# Residue swaps in a nanobody against a Streptomyces SRPBCC family protein

The target was an SRPBCC family protein from Streptomyces.

Target sequence: MAHQLRPVGLDFVETAPVRLVFGRETRAAPETVFRALAEDVAGWSRWMTGVRSARPTEGGREVRLRGGVRFAETVIVSTAPEVYAYRVDTANVPGARAWLEEWHLTPYGTGTRVRMTFAMDGTAPFRAVCRLAAPGMGRAIREGIRALDAGL

Starting nanobody (VHH), numbered sequentially along the chain: QVQLVETGGGLVQPGGSLRLSCTASGFLFQGYLMNWVRQAPGKGLEWLSGISGFGKKTSYADSVKGRFTISRDNAKNTLYLQMNSLQPDDTAVYFCARSDGGDITDSLDALDYWGQGTQVTVSS

Predicted starting complex, target first:
């Protein structure tokens, strides 16, 4: 069953009980990466492993993962080409109480250094699952960032 | 274009206090860690303090801990350094600098943009 999460602001990246940080460089320029993240929302399924579909909504996004997870999200920061962040407003993930994701892009030569942060809170079982899933989440994020080198 | 402009330096007597400001423009201020660094005459750069984007975390070099306080006002795009109990060996050019690392670090390599600096002189 989908449920509402607590609305959080960007400062949640500093206070969340579970904070997972992943990073990788890509040859794509910061503007190209930002367009893939923020402007071509439907295109997420082409490069981000595990995304079945994504679409823009008024002020946000609707994302479906393979395996049946669903998110409705609000975009809280979209400062091109440097920072893109969104919070989860509703999800069908048991025990999730707050969830924010931040993408931070820094020039790196002609390409980009990408840092992605998951900031999450929930029940003790939810937090444990997040920590156990971290290696797989990191692999998926890094593979997605690498896909941007290929020109999508 | 990222700009960082320090103000508030000057001449102060030993034991005195001074507050430095750094006004930021050209980037999302709250999205970045901010730092203070100083360079005494003829010396290398010394990292002094760092603060997270929303100010929830701060860190200080041992040389200034207890005397200096870092803060920020994101509504004004301004970083501050309150310096108390100043001594002659605090005489230096003080720089603000930006980093985008996940955690506060005293590594100068993490600092990507710097202000021009402001002179602080502690003398009788």
């Amino acid at each position: 069953m989908a449920h509402q999460l607590r609305p959080v602001g960007l400062d949640f990246v500093e206070t969340a009980p579970v904070r997972l940080v992943f990073g990788r460089e890509t040859r794509a320029a910061p503007e190209t990466v930002f367009r893939a993240l923020a402007e071509d929302v439907a295109g997420w399924s082409r490069w981000m492993t595990g995304v079945r579909s994504a679409r823009p909504t008024e002020g946000g996004r609707e994302v479906r993962l393979r395996g049946g997870v669903r998110f409705a999200e609000t975009v809280i920061v979209s400062t091109a080409p440097e920072v893109y962040a969104y919070r989860v407003d509703t999800a069908n993930v048991p025990g999730a109480r707050a969830w924010l994701e931040e993408w931070h892009l820094t020039p790196y030569g002609t390409g980009t250094r990408v840092r992605m942060t998951f900031a999450m809170d929930g029940t003790a079982p939810f937090r444990a699952v997040c920590r156990l899933a971290a290696p797989g989440m990191g692999r998926a994020i890094r593979e997605g960032i690498r896909a941007l080198d290929a020109g999508l | 274009q990222v700009q960082l402009v320090e103000t508030g330096g000057g001449l102060v007597q030993p034991g005195g206090s001074l507050r430095l400001s750094c006004t930021a423009s050209g980037f999302l201020f709250q999205g970045y860690l901010m730092n203070w660094v100083r360079q005494a005459p003829g010396k290398g750069l010394e990292w002094l303090s760092g603060i997270s984007g929303f100010g929830k975390k701060t860190s200080y070099a041992d040389s200034v801990k207890g005397r200096f306080t870092i803060s920020r006002d994101n509504a004004k795009n301004t970083l501050y350094l309150q310096m108390n109990s100043l001594q002659p060996d605090d005489t230096a050019v003080y720089f603000c600098a930006r980093s985008d690392g996940g955690d506060i670090t005293d590594s100068l390599d993490a600092l990507d943009y710097w202000g021009q600096g402001t002179q602080v002189t502690v003398s009788s």

None of these binders was made or assayed; all structures and effects on binding are predictions.

## Trial 1: G31A

Predicted affinity with G31A improved over the starting design, and this variant became the parent, the best design so far on which further swaps were made. In CDR1, glycine and alanine both made a backbone hydrogen bond to target H104. Elsewhere, binder L28 gained packing against target T79, while binder D100 lost its backbone hydrogen bond to target R115. Alanine may have helped by restricting the loop's flexibility while adding little bulk.

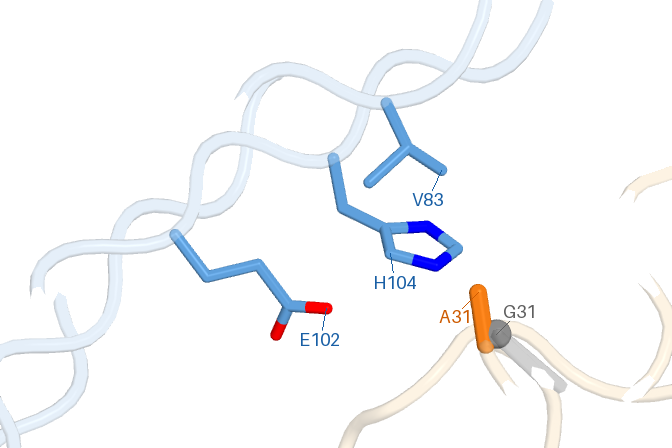
G31A beside target V83, E102 and H104, with the old side chain in gray, the new one in orange and target residues in blue. Throughout, dashed lines are the polar contacts of just the one model drawn; the text goes by what most predictions agree on, which may be fewer bonds.

## Trial 2: Y32F/G102A

Swapping in Y32F/G102A gave a stronger predicted binder, and both swaps were carried forward. In CDR1, F32 gave up the tyrosine's hydrogen bond to target E82, kept its packing against E82 and H104, and added V83. In CDR3, the parent's G102 had only grazed target R19 and R115, whereas A102 made a backbone hydrogen bond to R19 and rested against V21 and R115. Both swaps brought nonpolar groups to the target's strands, a plausible source of the gain, but their contributions were not separated.

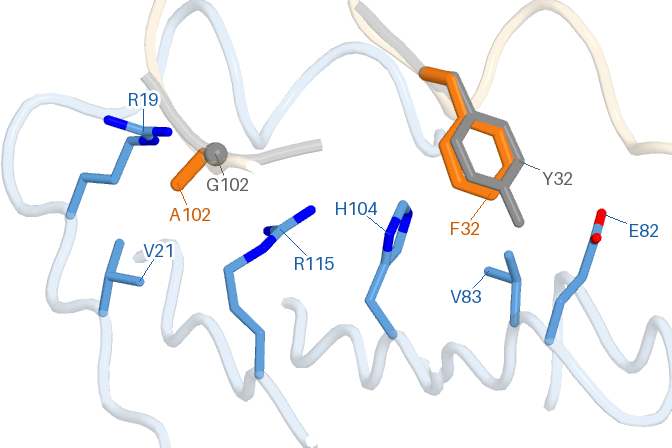
Y32F/G102A with target R19, V21, E82, V83, H104 and R115.

## Trial 3: S52R/R98T

The entry for S52R/R98T was a large regression from the parent in predicted binding. Binder S52, in CDR2, had hydrogen-bonded to and packed against target E14, while R98, in CDR3, had only brushed target E82 and T106. The variant could not be placed reliably, so its contacts were unknown. Arginine may have been too long for the serine's space despite a charge complementary to E14, although R98T could also have been responsible.

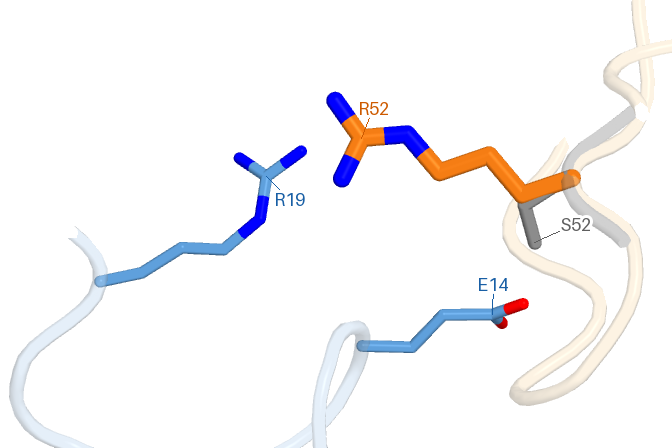
S52R laid onto the parent's pose, with target E14 and R19.

## Trial 4: A31Q/G101K

Computed affinity with A31Q/G101K declined steeply from the parent. Q31 kept the alanine's contacts with target V83 and H104 and added packing on H104, but neighboring binder F32 lost target E82 and V83 and met T106 instead. In CDR3, K101 retained the backbone hydrogen bond to target R115 while bringing a positive charge near R113. Displacement of F32 and charge repulsion were both plausible costs, and a new salt bridge from binder K56 to target D11 did not rescue the design.

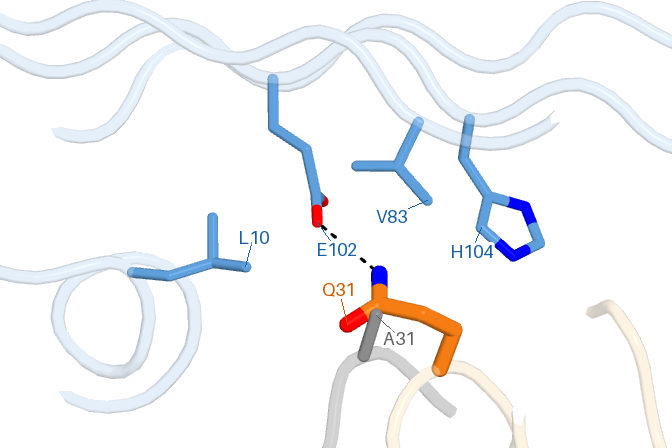
A31Q with target L10, V83, E102 and H104.

## Trial 5: S52D/G53Y

Introducing S52D/G53Y left a far weaker predicted binder. In the parent, both CDR2 residues hydrogen-bonded to target E14, G53 through the backbone. No dependable arrangement emerged for the variant. Aspartate would put a negative charge beside that glutamate, and tyrosine would add a large ring where there had been no side chain, so either might have unseated the loop.

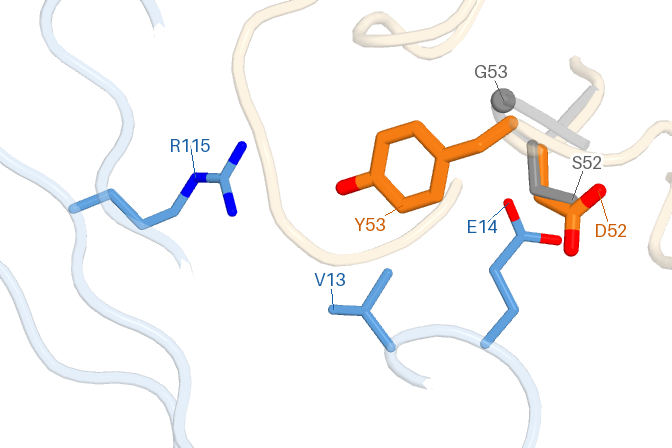
S52D/G53Y superimposed on the parent's pose, with target V13, E14 and R115.

## Trial 6: L28D/F32Y

L28D/F32Y registered as a regression from the parent in modelled binding. In CDR1, D28 kept the backbone hydrogen bond to target E82 but lost the leucine's packing against V77 and T79. Y32 recovered its hydrogen bond to target E82 and exchanged contact with V83 for T106. The loss of nonpolar contact with the two target valines probably mattered more than the restored hydrogen bond.

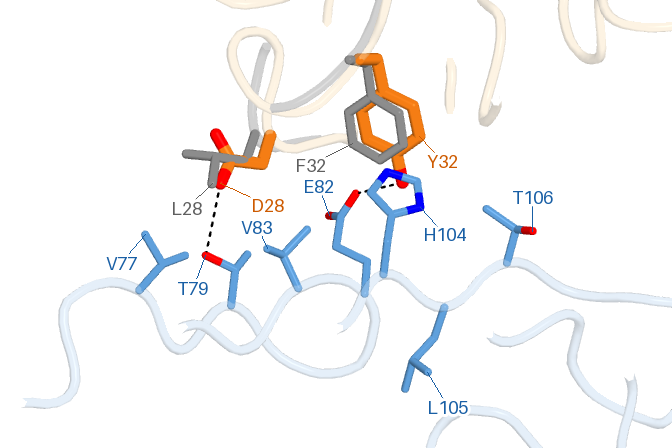
L28D/F32Y with target V77, T79, E82, V83, H104 and T106.

## Trial 7: A31N/F32L

Predicted affinity with A31N/F32L fell far below the parent's. N31 lay against target V83 and H104 but lacked the alanine's backbone hydrogen bond to H104. L32 reached only target H104, where phenylalanine had also covered E82 and V83. Binder A102 lost its packing on target R115, and binder K56 gained a salt bridge to target D11. Leucine seemed a poor replacement for the broad aromatic face, though the missing hydrogen bond may have mattered as much.

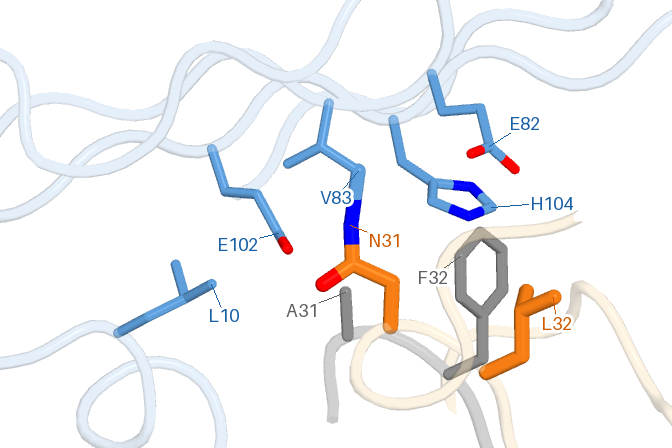
A31N/F32L with target L10, E82, V83, E102 and H104.

## Trial 8: A31M/G55R

Swapping in A31M/G55R produced a much weaker binder in the model. Binder A31 had rested on target V83 and made a backbone hydrogen bond to H104, while G55, in CDR2, had only marginal contact with target E14. The variant's placement was too uncertain to assign new contacts. Methionine may have crowded the alanine's site, or the loss of glycine may have strained CDR2.

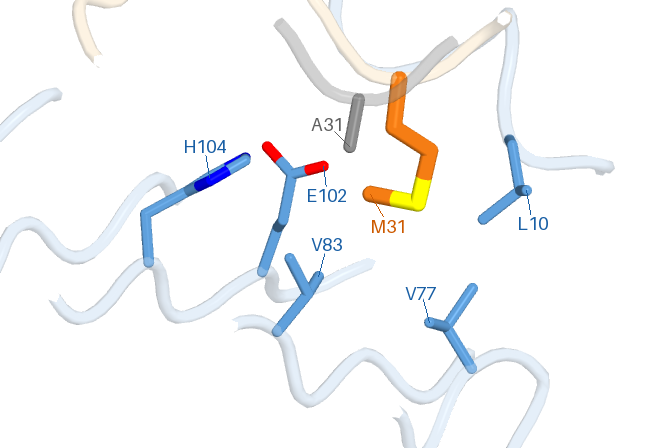
A31M with target L10, V77, V83, E102 and H104.

## Trial 9: F54R

The result for F54R was a large regression from the parent in predicted binding. In CDR2, F54 had packed against L10, D11 and E14 of a target helix, with a backbone hydrogen bond to E14. R54 kept these contacts and added a hydrogen bond to the target's L10 backbone and salt bridges to E14 and E102. Binder K56 also paired with target D11. The contacts alone did not explain the decline. One inference was that the site favored a nonpolar ring, and that the new polar bonds did not repay the cost of stripping water from arginine.

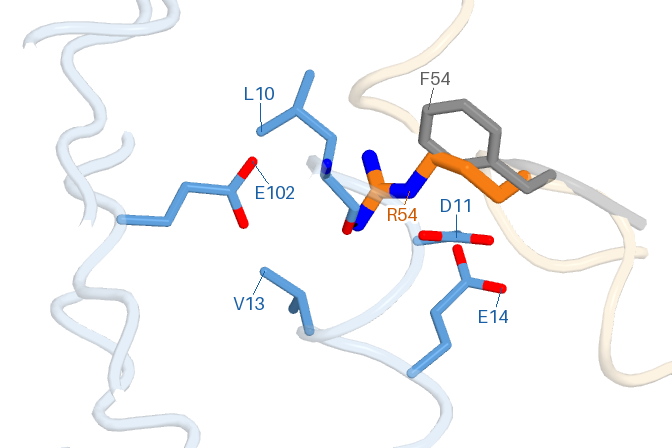
F54R with target L10, D11, V13, E14 and E102.

## Trial 10: D100E

Computed affinity with D100E showed no real departure from the parent, which was retained. Both acidic residues packed against target T106 from CDR3. D100 had formed a salt bridge with target R113, whereas E100 made a backbone hydrogen bond to R115 instead. The longer side chain apparently traded one polar interaction for another of similar worth.

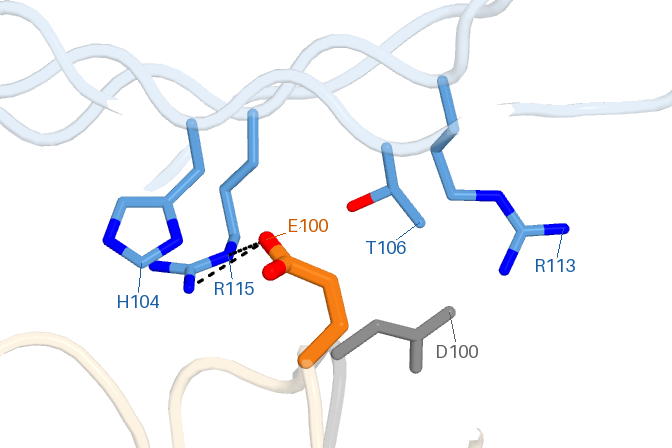
D100E with target H104, T106, R113 and R115.

## Trial 11: K57Y/A102Y

Introducing K57Y/A102Y left a weaker predicted binder. In CDR2, Y57 removed a positive charge near target R19 and hydrogen-bonded to the backbone of E14. Y102 spread across target V13, R19, V21, R115 and T117, with hydrogen bonds to target E102 and T117. However, the backbone hydrogen bonds from binder position 102 to target R19 and from binder G101 to target R115 disappeared. The larger ring may have propped CDR3 away from the strands, costing more than its added contacts returned.

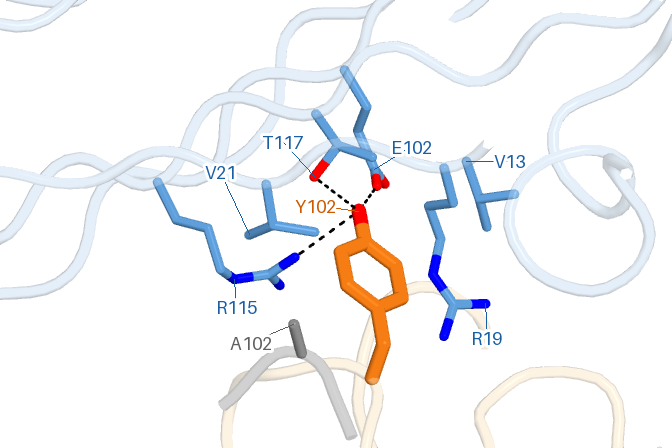
Binder A102Y with target V13, R19, V21, E102, R115 and T117.

## Trial 12: F54T/R98Y

F54T/R98Y registered as a severe regression from the parent in modelled binding. Binder F54 had covered target L10, D11 and E14, while binder R98 had scarcely reached target E82 and T106. The variant had no well-defined position on the target. Threonine was probably too small to replace the ring against the helix, but an effect of Y98 on the shape of CDR3 could not be excluded.

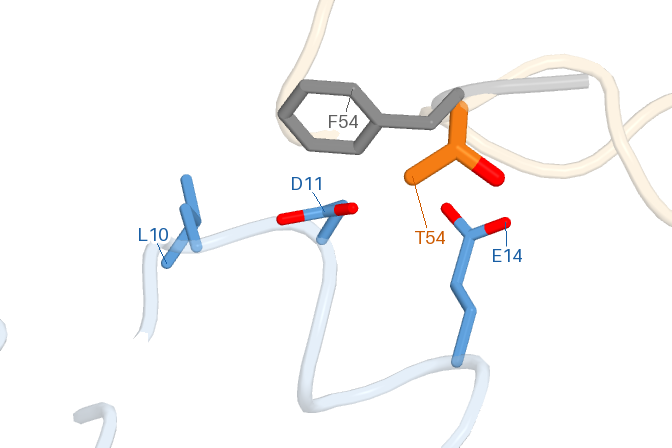
F54T laid onto the parent's pose, with target L10, D11 and E14.

## Trial 13: F54K/D112H

Predicted affinity with F54K/D112H dropped sharply from the parent. The swaps removed the ring lying on target L10, D11 and E14 and altered a CDR3 residue that only skimmed target T106. No trustworthy complex was obtained. Although lysine was not tried alone, the result agreed with F54R in suggesting that nearby acidic residues did not make position 54 a good place for a positive charge.

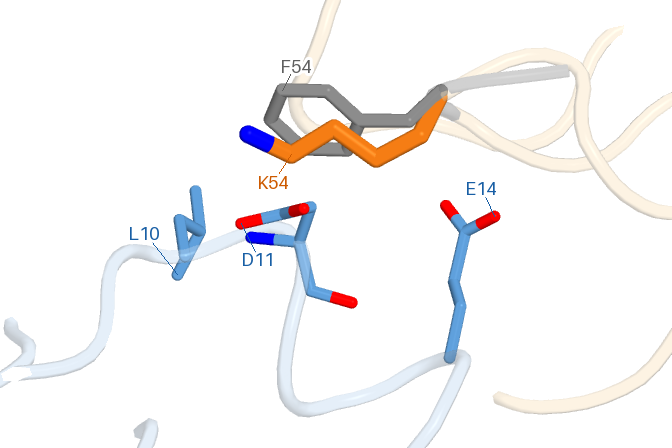
F54K superimposed on the parent's pose, with target L10, D11 and E14.

## Trial 14: K56R/D109E

Swapping in K56R/D109E gave a binder predicted to be about as good as the parent, and neither swap was kept. In CDR2, R56 preserved the lysine's backbone hydrogen bond to target E14 and its packing on E14 and T15, and added a salt bridge to D11. Binder position 109, in CDR3, made no consistent contact with either side chain. The added bridge appeared to be worth little, as is common for charge pairs exposed to water.

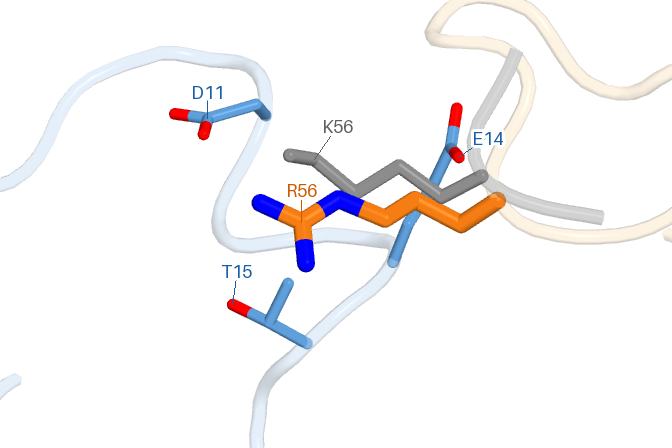
K56R with target D11, E14 and T15.

## Trial 15: L28P/F54W

The entry for L28P/F54W was a large regression from the parent in computed binding. P28 stayed against target T79, exchanged V77 for V83 and lost the backbone hydrogen bond to E82. W54 reproduced the phenylalanine's contacts with target L10, D11 and E14. Proline, which constrains the backbone and has no amide hydrogen to donate, offered the more visible explanation, but the extra bulk of tryptophan was not tried separately.

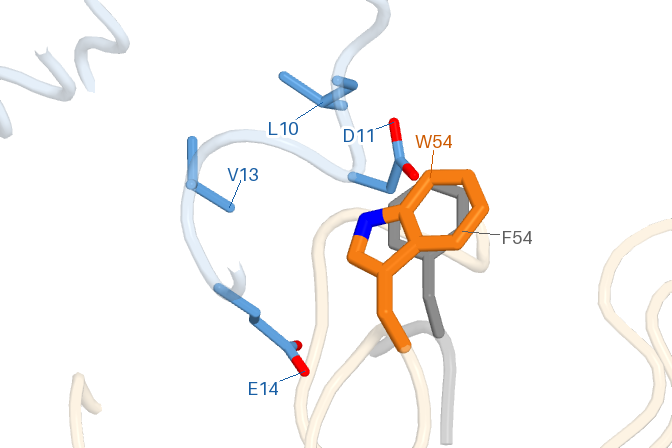
F54W with target L10, D11, V13 and E14.

## Trial 16: D100T/G101A

Predicted affinity with D100T/G101A improved greatly, and this variant became the parent. T100 kept the packing on target T106, gave up the salt bridge to R113 and gained a backbone hydrogen bond to R115. A101 retained the glycine's backbone bond to target R115, and binder D112 came near the like-charged target E82. D100E had made the same exchange of contacts without benefit, so the contacts did not account for the gain. Branched threonine, alanine or both may have stiffened CDR3 in a shape that suited the strands.

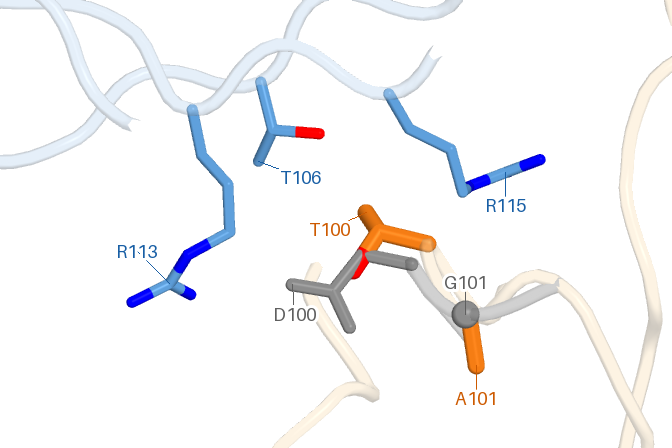
D100T/G101A with target T106, R113 and R115.

## Trial 17: A31L/A101W

Introducing A31L/A101W left a far weaker predicted binder than the new parent. L31 still touched target V83 but lost the backbone hydrogen bond to H104. W101 lost its backbone bond to target R115 and made only glancing contact there. Binder L28 also left target V77, and neither a salt bridge from binder K56 to target D11 nor the separation of binder D112 from target E82 compensated. The bulky side chains probably kept the loops from approaching closely.

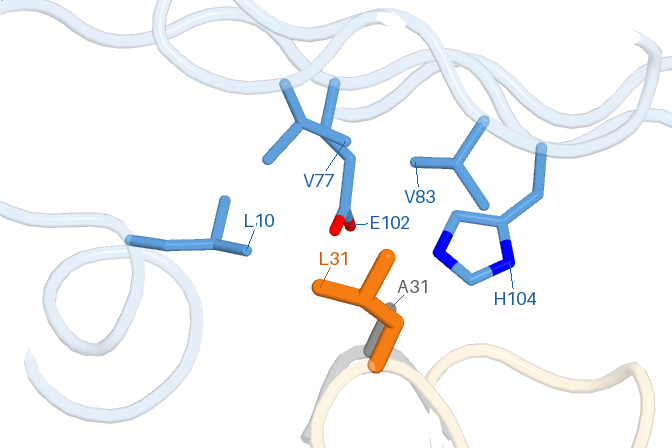
A31L with target L10, V77, V83, E102 and H104.

## Final design: G31A/Y32F/D100T/G101A/G102A

The best design came from trial 16 and included the swaps from trials 1 and 2. It was predicted to bind far better than the starting nanobody, and its interface was modelled with confidence.

Final sequence: QVQLVETGGGLVQPGGSLRLSCTASGFLFQAFLMNWVRQAPGKGLEWLSGISGFGKKTSYADSVKGRFTISRDNAKNTLYLQMNSLQPDDTAVYFCARSTAADITDSLDALDYWGQGTQVTVSS

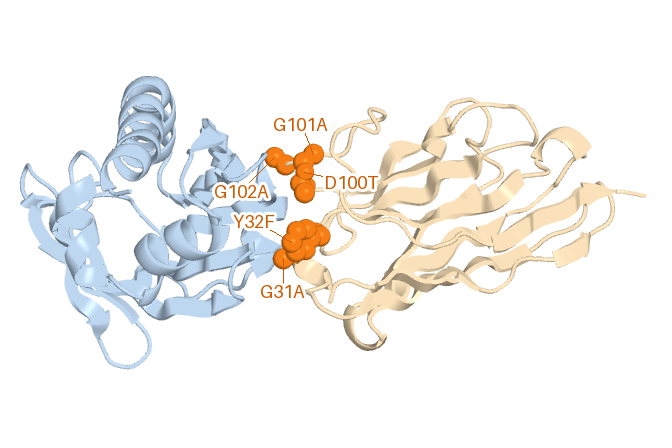
The final complex, with the target in pale blue, the binder in pale orange and side chains that differ from the start as orange spheres.

## What the predictions favored

In CDR1, the predictions favored nonpolar side chains of fitting size against the target's strands: L28 on V77, A31 on V83 with a backbone bond to H104, and F32 across E82, V83 and H104. In CDR2, they favored keeping small S52 and G53 beside target E14, phenylalanine at 54 against the helix, and lysine or arginine at 56. In CDR3, compact, uncharged T100, A101 and A102 made backbone bonds to target R115 or R19. They were flanked by salt bridges from binder R98 to target E82 and from binder D103 to target R19.

The clearest swap to avoid was F54R, which lowered predicted binding on its own. Paired swaps also argued, less directly, against other replacements of F54, anything larger than alanine at 31, aspartate or proline at 28, charge at 52, and bulk at 53, 101 or 102. Added salt bridges did not reliably help, and the best design still had binder K57 and D112 near like charges on the target. Overall, the predictions favored closely fitting nonpolar side chains that left the backbone hydrogen bonds intact.